# Fitting a nanobody to a helical face of a TfoX/Sxy protein

How does a binder cover a surface that is both charged and greasy? This site on a bacterial TfoX/Sxy family protein is mostly helical, with glutamates and lysines set among leucines, a valine and a tryptophan. Covering the nonpolar side chains is generally favorable, but burying a charge without a partner is costly, and here the two kinds lie side by side.

Target sequence: MNDLLAGLPALTHRRMFGAYGLYSAGRFFAIIDDGTLYLKADEALKEEFKEAGSIVFSYPMKDGEVATLNYWSLPEEALEDHELAKVWALKSIAIANPPKKR

Starting nanobody: QVQLQESGGGLVQAGSSLRLACAATGSTSSIVAMGWYRQAPGKQRGMVAIITKSGRAGYADSVKGRFTISRDNAKNTVYLQMNSLKPEDTATYYCHALSDLSVYGLGDAISYWGQGTQVTVSS

The predicted pose of the binder on its target:
């Protein structure tokens, strides 16, 4: 995962319930869950992910229902292609909230 | 700054082919990928194809096997070969370039867009 996203500025991670959140220069843009990378989307970017065959991040709730977040799996072509993976990551970083000012 | 100039759109019958071209000028050294998007009336702009500097390509599922993106790095030009066109491919096609400014400490990518070229496929 880190090799696939090499070259992103200030890449950091933080533990979340059963997953990891990824930050680039303070922008939260991705989730890693069970070895799968999911990238942050807005309404326009999610359509690009759908077009590329990506799946939405989902998780089970206590009552057995499934919840989703607007984070989408890295397209299959990008899984072993650093350049394509970086393109998708940059798209997610660009729509992510800017880091809070100190 | 980057400017993008599209060409090659038109009106064709279903089953026909078209080849779009997009030339990039200006500050092109930071471009990490170029591609094509399309927007039909009443729909959101959707991705069609992306190509990296080294020629690695990604496609929307709806165009795989029919469309091919290619790149001439010497001319900073990308092409979209569109074969077996369908009426559903009717849209304004936009060239896109993604510049990565993160190596300069900016932390963001910048998108540049062309003005669009119309492709109309009649049945």
């Amino acid at each position: 995962m880190n090799d696939l996203l090499a070259g992103l500025p200030a890449l950091t991670h933080r533990r979340m319930f059963g997953a990891y959140g990824l930050y680039s220069a303070g922008r939260f843009f991705a989730i890693i869950d069970d070895g799968t990378l999911y990238l942050k989307a807005d309404e326009a970017l999610k359509e690009e992910f759908k077009e590329a065959g990506s799946i939405v991040f989902s998780y089970p709730m206590k009552d057995g229902e499934v919840a989703t977040l607007n984070y989408w799996s890295l397209p299959e072509e990008a899984l072993e292609d650093h350049e394509l993976a970086k393109v998708w990551a940059l798209k997610s970083i660009a729509i992510a909230n800017p880091p809070k000012k100190r | 700054q980057v400017q993008l100039q599209e060409s090659g759109g038109g009106l064709v019958q279903a089953g026909s082919s078209l080849r779009l071209a997009c030339a990039a000028t200006g500050s092109t050294s930071s471009i990490v990928a170029m591609g094509w998007y399309r927007q039909a009336p009443g729909k959101q702009r959707g991705m069609v194809a992306i190509i990296t500097k080294s020629g690695r390509a990604g496609y929307a599922d709806s165009v795989k096997g029919r469309f091919t993106i290619s790149r001439d790095n010497a001319k900073n030009t990308v092409y979209l070969q569109m074969n077996s066109l369908k009426p559903e491919d009717t849209a304004t096609y936009y060239c896109h370039a993604l510049s990565d400014l993160s190596v300069y400490g900016l932390g963001d990518a910048i998108s540049y867009w062309g003005q669009g070229t119309q492709v109309t496929v009649s049945s």

All structures and binding effects described here come from computation, and none has been measured. Residues are numbered sequentially along each chain, not by an antibody scheme, and CDR1, CDR2 and CDR3 are the nanobody's variable loops. Mutations are always in the nanobody. Each mutant is built from the best design so far, the incumbent, and compared with it.

## 1. Ser111Ala

Ser111, in CDR3, has no consistent contact with the target. The Ser111Ala variant is predicted to bind worse. It cannot be placed reliably on the target, and the contacts do not explain why losing this hydroxyl should matter. The starting design remains the incumbent.

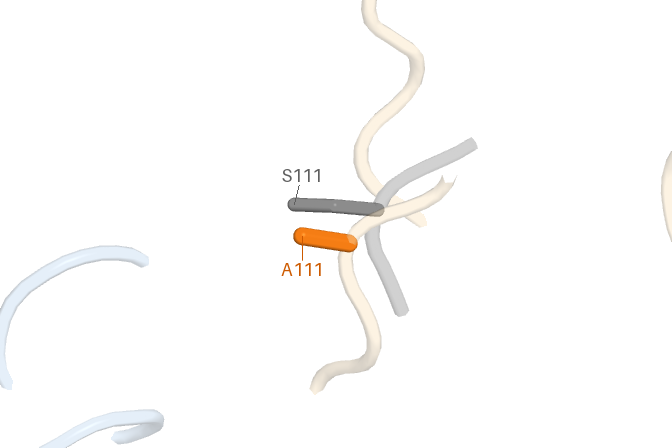
Ser111Ala, with the old side chain gray and the new one orange; target residues, blue in these close-ups, are too distant to appear here. Each close-up shows one of several predicted models, with close polar atoms joined by dashes; the description keeps to bonds found in a majority of the models.

## 2. Thr52Ser/Gly58Asp/Ser102Val

In CDR2, Thr52 hydrogen-bonds to target Glu83 and rests against it and Leu84, while Gly58 only grazes Leu84. Ser102, in CDR3, lies against target Pro9.

Predicted binding strength is far lower than for the incumbent, and no dependable pose emerges. Serine lacks threonine's packing methyl, and Asp58 brings a negative charge toward an acidic region. Either could hurt, but the three mutations cannot be separated.

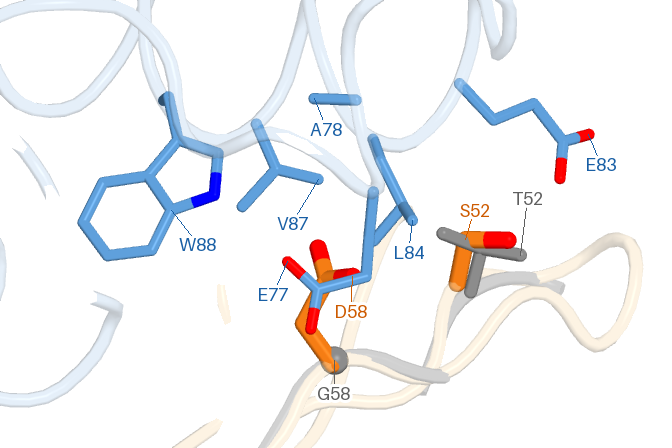
Thr52Ser and Gly58Asp laid onto the earlier pose, near target Glu77, Glu83, Leu84 and Trp88.

## 3. Thr52Gly/Ser54Thr/Leu98Phe

Thr52 and its CDR2 neighbor Ser54 both hydrogen-bond to target Glu83. Leu98, in CDR3, sits on target Val87 and Leu90.

The predicted effect is that binding gets much weaker, with the pose left uncertain. Glycine removes a hydroxyl that partners Glu83, and phenylalanine may be too bulky for the leucine's place, though neither can be blamed individually.

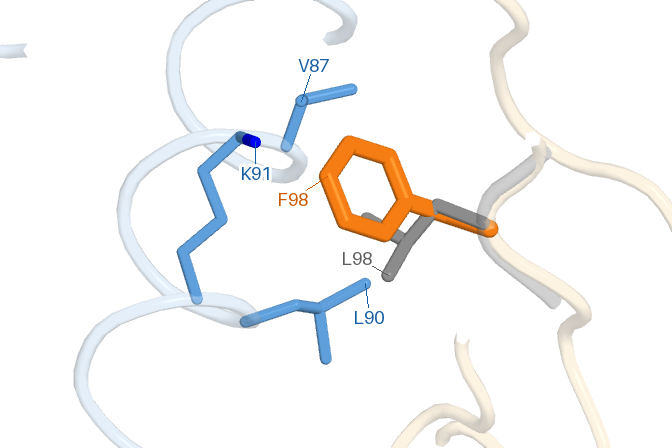
Leu98Phe laid onto the earlier pose, beside target Val87, Leu90 and Lys91.

## 4. Leu98His/Ser102Arg

These CDR3 mutations replace the leucine on target Val87 and Leu90 and the serine beside target Pro9. The variant binds worse in the prediction and has no trustworthy pose. A polar imidazole seems a poor partner for aliphatic side chains, although the arginine may contribute too.

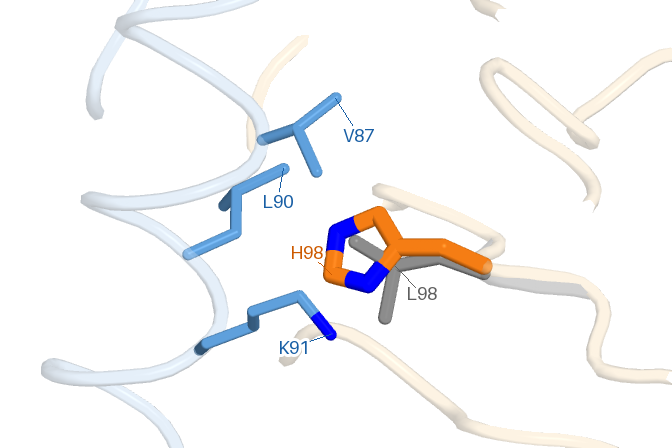
Leu98His laid onto the earlier pose, beside target Val87, Leu90 and Lys91.

## 5. Lys53Arg/Gly58Arg/Ile110Val

In CDR2, Lys53 just brushes target Glu83, and Gly58 target Leu84. Ile110, in CDR3, makes no lasting contact. The variant is predicted to bind far better and becomes the incumbent, with all three mutations carried forward.

Arg58 forms a salt bridge with target Glu77 and lies against target Ala52 and Trp88. Arg53 makes a backbone hydrogen bond to target Glu83, and Val110 meets target Pro99. The whole pose shifts: binder Val32 reaches target Leu90 and binder Gln44 reaches target Glu43, while binder Asp61 ends up near the like charge of target Glu51. Binder Tyr37 loses its hydrogen bond to target Lys91, and binder Met47 and Thr52 leave target Trp88 and Leu84, respectively.

Arg58 is an attractive explanation, since it puts a long, positive side chain by a glutamate, but this mutant does not isolate it.

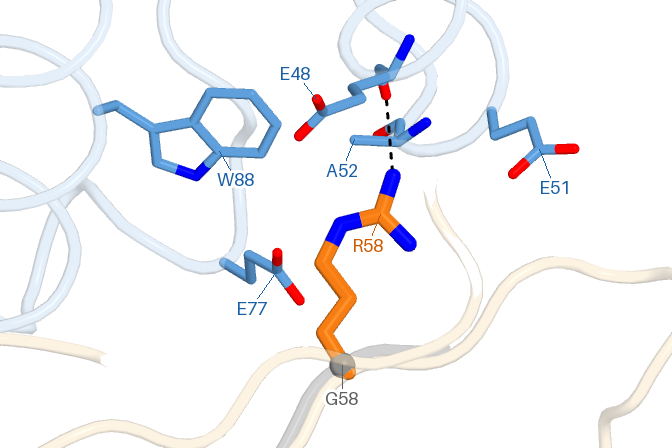
Gly58Arg, with the old binder laid onto the new pose, near target Ala52, Glu77 and Trp88.

## 6. Ile50Tyr

In the shifted pose, Ile50 of CDR2 hardly reaches target Val87 and Lys91. Binding strength for Ile50Tyr is computed to be higher than for the incumbent, so the tyrosine is kept.

Tyr50 now packs against both residues. Its ring probably fills a gap, covering the valine and the hydrocarbon part of the lysine. The predicted gain comes even though binder Arg58 loses its packing on target Ala52 and Trp88.

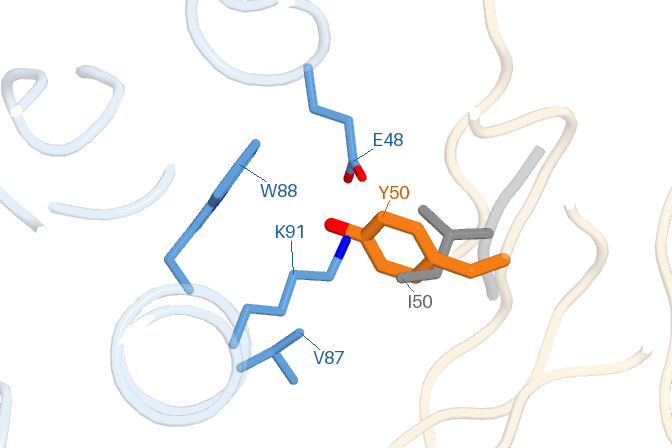
Ile50Tyr among target Glu48, Val87, Trp88 and Lys91.

## 7. Ser102Asp

Ser102 of CDR3 rests on target Pro9. The expected effect of Ser102Asp is that binding gets neither stronger nor weaker. Aspartate keeps the same contact and finds no charged partner, suggesting that either small polar residue suits this spot. The incumbent keeps serine.

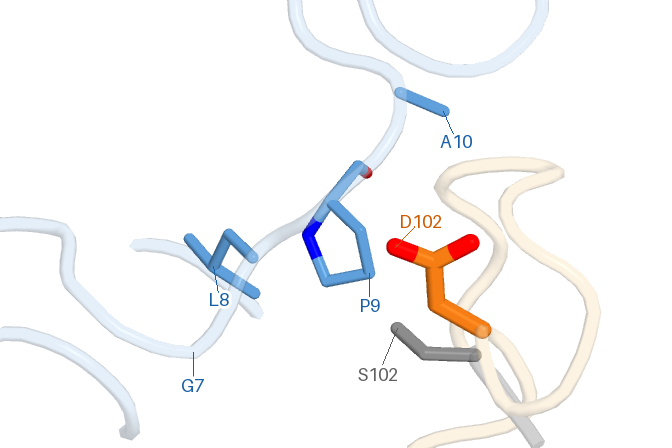
Ser102Asp beside target Gly7, Leu8, Pro9 and Ala10.

## 8. Ala33Met/Ser54His

Ala33, in CDR1, touches target Val87, and Ser54 hydrogen-bonds to target Glu83 through backbone and side chain. The variant is modelled as binding worse.

Met33 extends to target Lys91 as well as Val87, and His54 keeps the bonds to Glu83 while adding packing. However, binder Leu98 loses Val87. The methionine may crowd it away, although the histidine's role is unresolved. Added contacts need not mean a better fit.

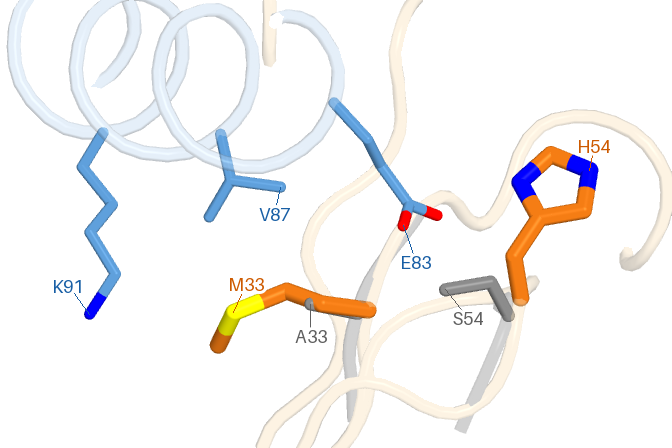
Ala33Met and Ser54His with target Glu83, Val87 and Lys91.

## 9. Leu106Arg/Asp108Gly

In CDR3, Leu106 skims target Ala25, and Asp108 now hydrogen-bonds to target Asn97. The variant is predicted to bind better, and both mutations enter the incumbent.

Arg106 has no stable partner. Gly108 makes a backbone hydrogen bond to target Ser24, taking over from binder Gly107. Glycine may let the loop settle more comfortably, while arginine may suit an exposed position better than leucine. The credit belongs to the pair.

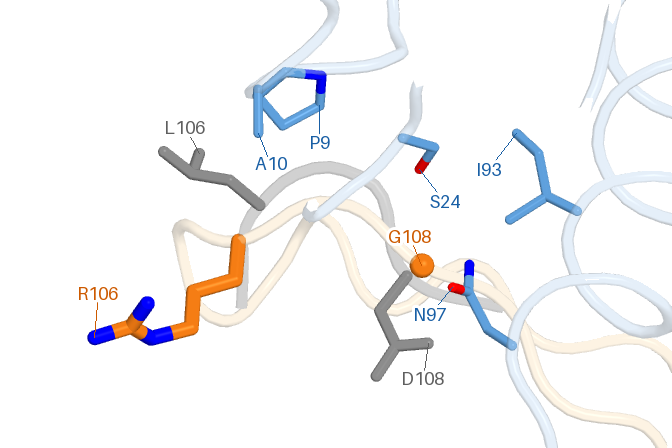
Leu106Arg and Asp108Gly near target Pro9, Ser24, Ile93 and Asn97.

## 10. Leu98His

Leu98 now nestles against target Val87, Leu90 and Lys91. Predicted binding strength for Leu98His is far below the incumbent's, and the complex has no reliable pose.

Unlike mutant 4, this one isolates the histidine. The likely reason is that a flat, polar ring cannot replace leucine's branched hydrocarbon on this nonpolar patch.

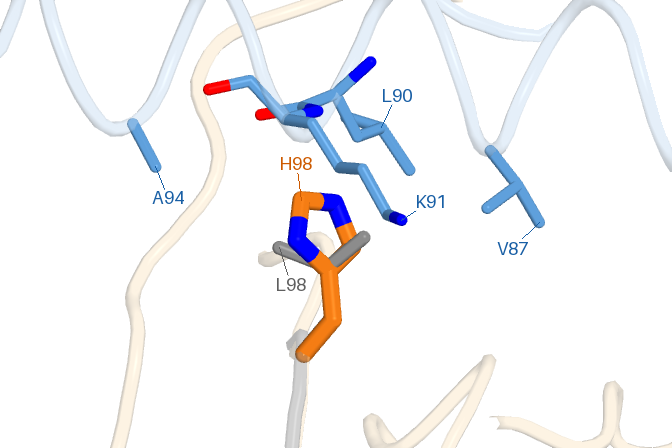
Leu98His laid onto the earlier pose, among target Val87, Leu90, Lys91 and Ala94.

## 11. Asp100Val/Ser102Glu

Asp100, in CDR3, forms a salt bridge with target Lys86 and leans on Leu90. Ser102 no longer has a regular contact. The computed effect is that binding gets much weaker.

Val100 packs on target Pro9 and Leu90 but cannot pair with the lysine. Glu102 finds no partner, and binder Gly108 loses its bond to target Ser24. Since an acidic residue at 102 was tolerated earlier, the missing salt bridge is the stronger suspect.

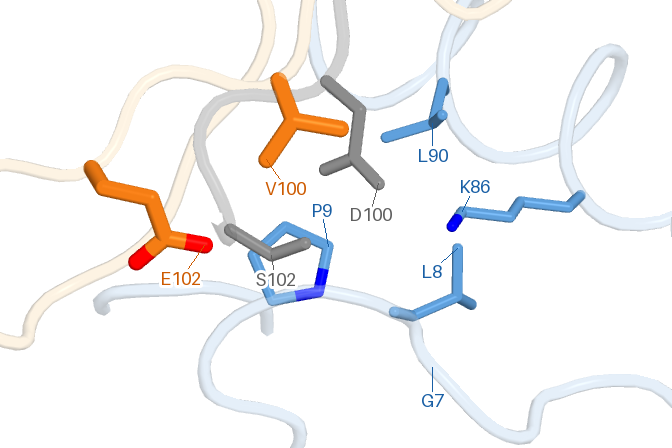
Asp100Val and Ser102Glu near target Pro9, Lys86 and Leu90.

## 12. Ser54Gly

Ser54 of CDR2 holds target Glu83 with both its hydroxyl and its backbone. The Ser54Gly variant is expected to bind about as well, and the incumbent stands.

The backbone bond survives, and binder Arg56 gains packing on target Leu84. The hydroxyl therefore seems dispensable, or its loss is offset by that new contact.

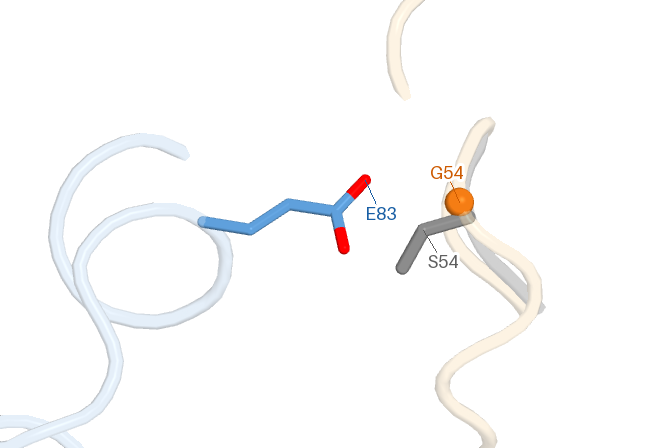
Ser54Gly beside target Glu83.

## 13. Leu98Phe/Gly107Phe/Gly108Met

Within CDR3, Leu98 covers target Val87, Leu90 and Lys91, Gly107 lightly touches target Ser24 and Ala25, and Gly108 bonds to Ser24. The variant is predicted to bind far worse.

Phe98 trades Val87 for target Ala94, Phe107 spreads over target Leu8, Pro9, Ser24 and Ile93, and Met108 has no persistent contact. Binder Ala109 leaves target Ala94, and binder Asp61 loses its backbone bond to target Glu51. Together, the bulky residues probably disturb how the loop sits.

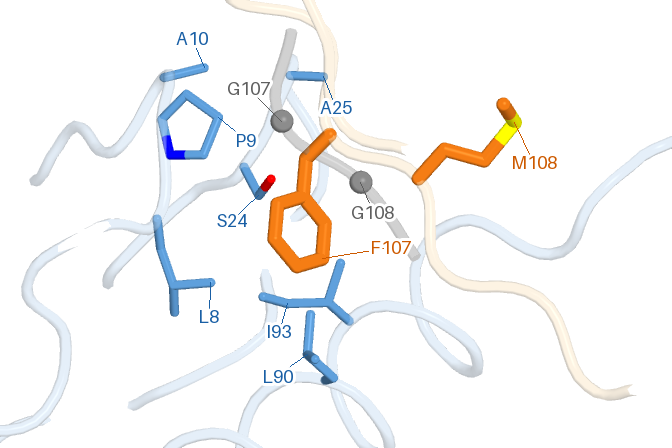
Gly107Phe and Gly108Met near target Leu8, Pro9, Ser24 and Ile93.

## 14. Arg53Lys

Arg53 of CDR2 now makes only marginal contact with target Glu83. With the original lysine restored, predicted binding strength is level with the incumbent's, so arginine stays.

Lys53 makes a backbone hydrogen bond to Glu83, which needs no particular side chain. This suggests that Lys53Arg contributed little to mutant 5.

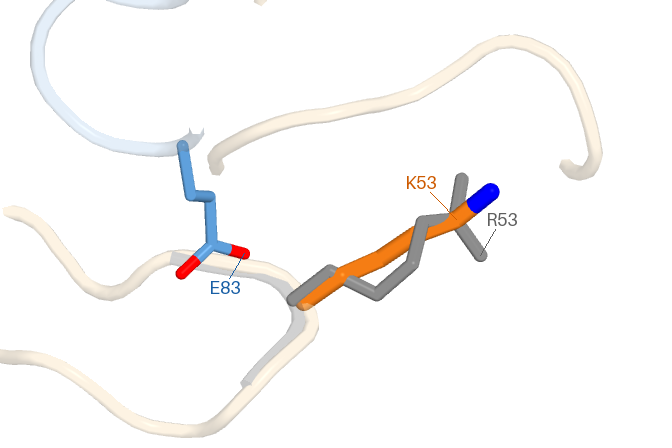
Arg53Lys beside target Glu83.

## 15. Tyr50Ile/Arg53Ser/Arg58Ser

In CDR2, Tyr50 packs against target Val87 and Lys91, Arg53 grazes target Glu83, and Arg58 pairs with target Glu77. The predicted effect is that binding gets much weaker.

Ile50 returns to target Trp88, Ser53 has no steady partner, and Ser58 touches target Leu84. Other contacts revert toward the starting pattern: binder Lys64 pairs with target Glu77 and binder Tyr37 bonds to target Lys91, while binder Val32 and Gln44 lose their packing. Tyr50's removal probably explains part of the loss, and Arg58 may be what holds the shifted pose.

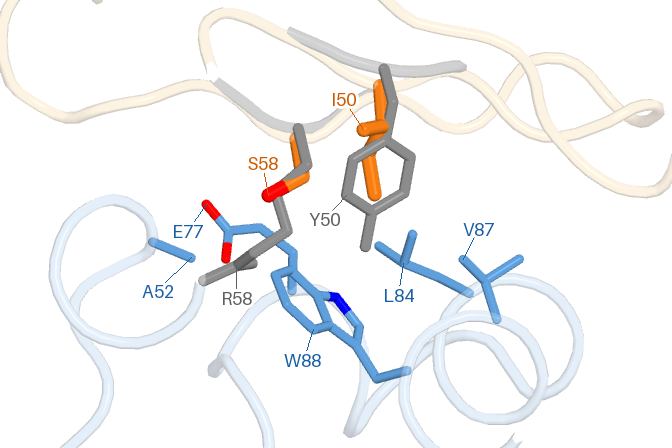
Tyr50Ile and Arg58Ser, with the old binder laid onto the new pose, near target Glu77, Leu84, Val87 and Trp88.

## 16. Thr52Val/Arg106Tyr/Gly108Trp

Thr52 of CDR2 hydrogen-bonds to and packs against target Glu83. In CDR3, Arg106 has no fixed contact, and Gly108 bonds to target Ser24. The variant binds worse in the prediction.

Val52 keeps the packing but lacks the hydroxyl. Tyr106 merely brushes target Pro9, Ala10 and Ala25, and Trp108 gives up Ser24 for glancing contacts with target Arg27, Ile93 and Asn97. Binder Tyr50 also slips off target Val87. Hydrogen bonds seem to have been traded for bulk that packs poorly.

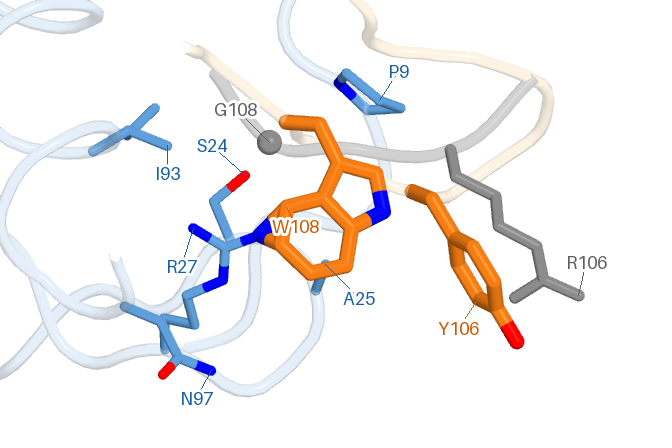
Arg106Tyr and Gly108Trp near target Pro9, Ser24, Arg27 and Asn97.

## What this target wants

The best design overall is mutant 9, carrying Ile50Tyr/Lys53Arg/Gly58Arg/Leu106Arg/Asp108Gly/Ile110Val. It is predicted to bind far better than the starting nanobody, with moderate confidence in the modelled interface.

Final sequence: QVQLQESGGGLVQAGSSLRLACAATGSTSSIVAMGWYRQAPGKQRGMVAYITRSGRARYADSVKGRFTISRDNAKNTVYLQMNSLKPEDTATYYCHALSDLSVYGRGGAVSYWGQGTQVTVSS

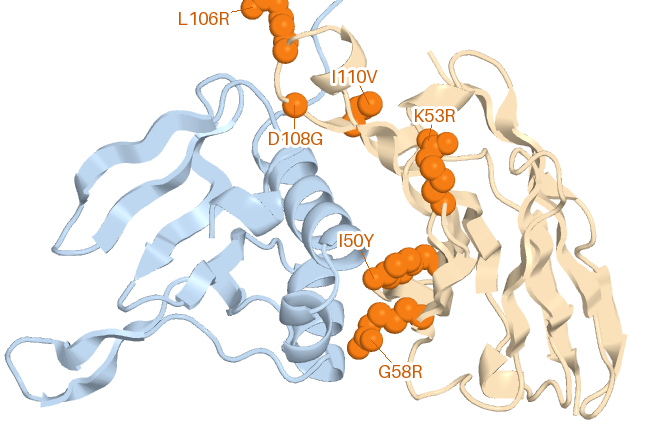
The final complex, with the target pale blue, the binder pale orange and side chains that differ from the start as orange spheres.

The predictions favor well-fitted nonpolar cover for target Val87, Leu90 and the stem of Lys91. The clearest evidence is for leucine at binder position 98 and tyrosine at 50, each tested by a single mutation. Val32, Ala33 and Ala109 of the binder complete the patch.

Around it, they favor matched polar partners: binder Arg58 for target Glu77, binder Asp100 for target Lys86, and the hydroxyl of binder Thr52 for target Glu83. Glycine at 108 appears to suit the backbone bond to target Ser24. These preferences rest on combined mutations and are less certain. Binder Arg56, paired with target Asp81, and Tyr37, bonded to target Glu48, also support the interface but were never varied.

Modest changes at binder positions 53, 54 and 102 are tolerated. The predictions argue against histidine at 98 and alanine at 111 and, more tentatively, against an acid at 58, the loss of the acid at 100, and extra bulk at 33, 98, 107 or 108.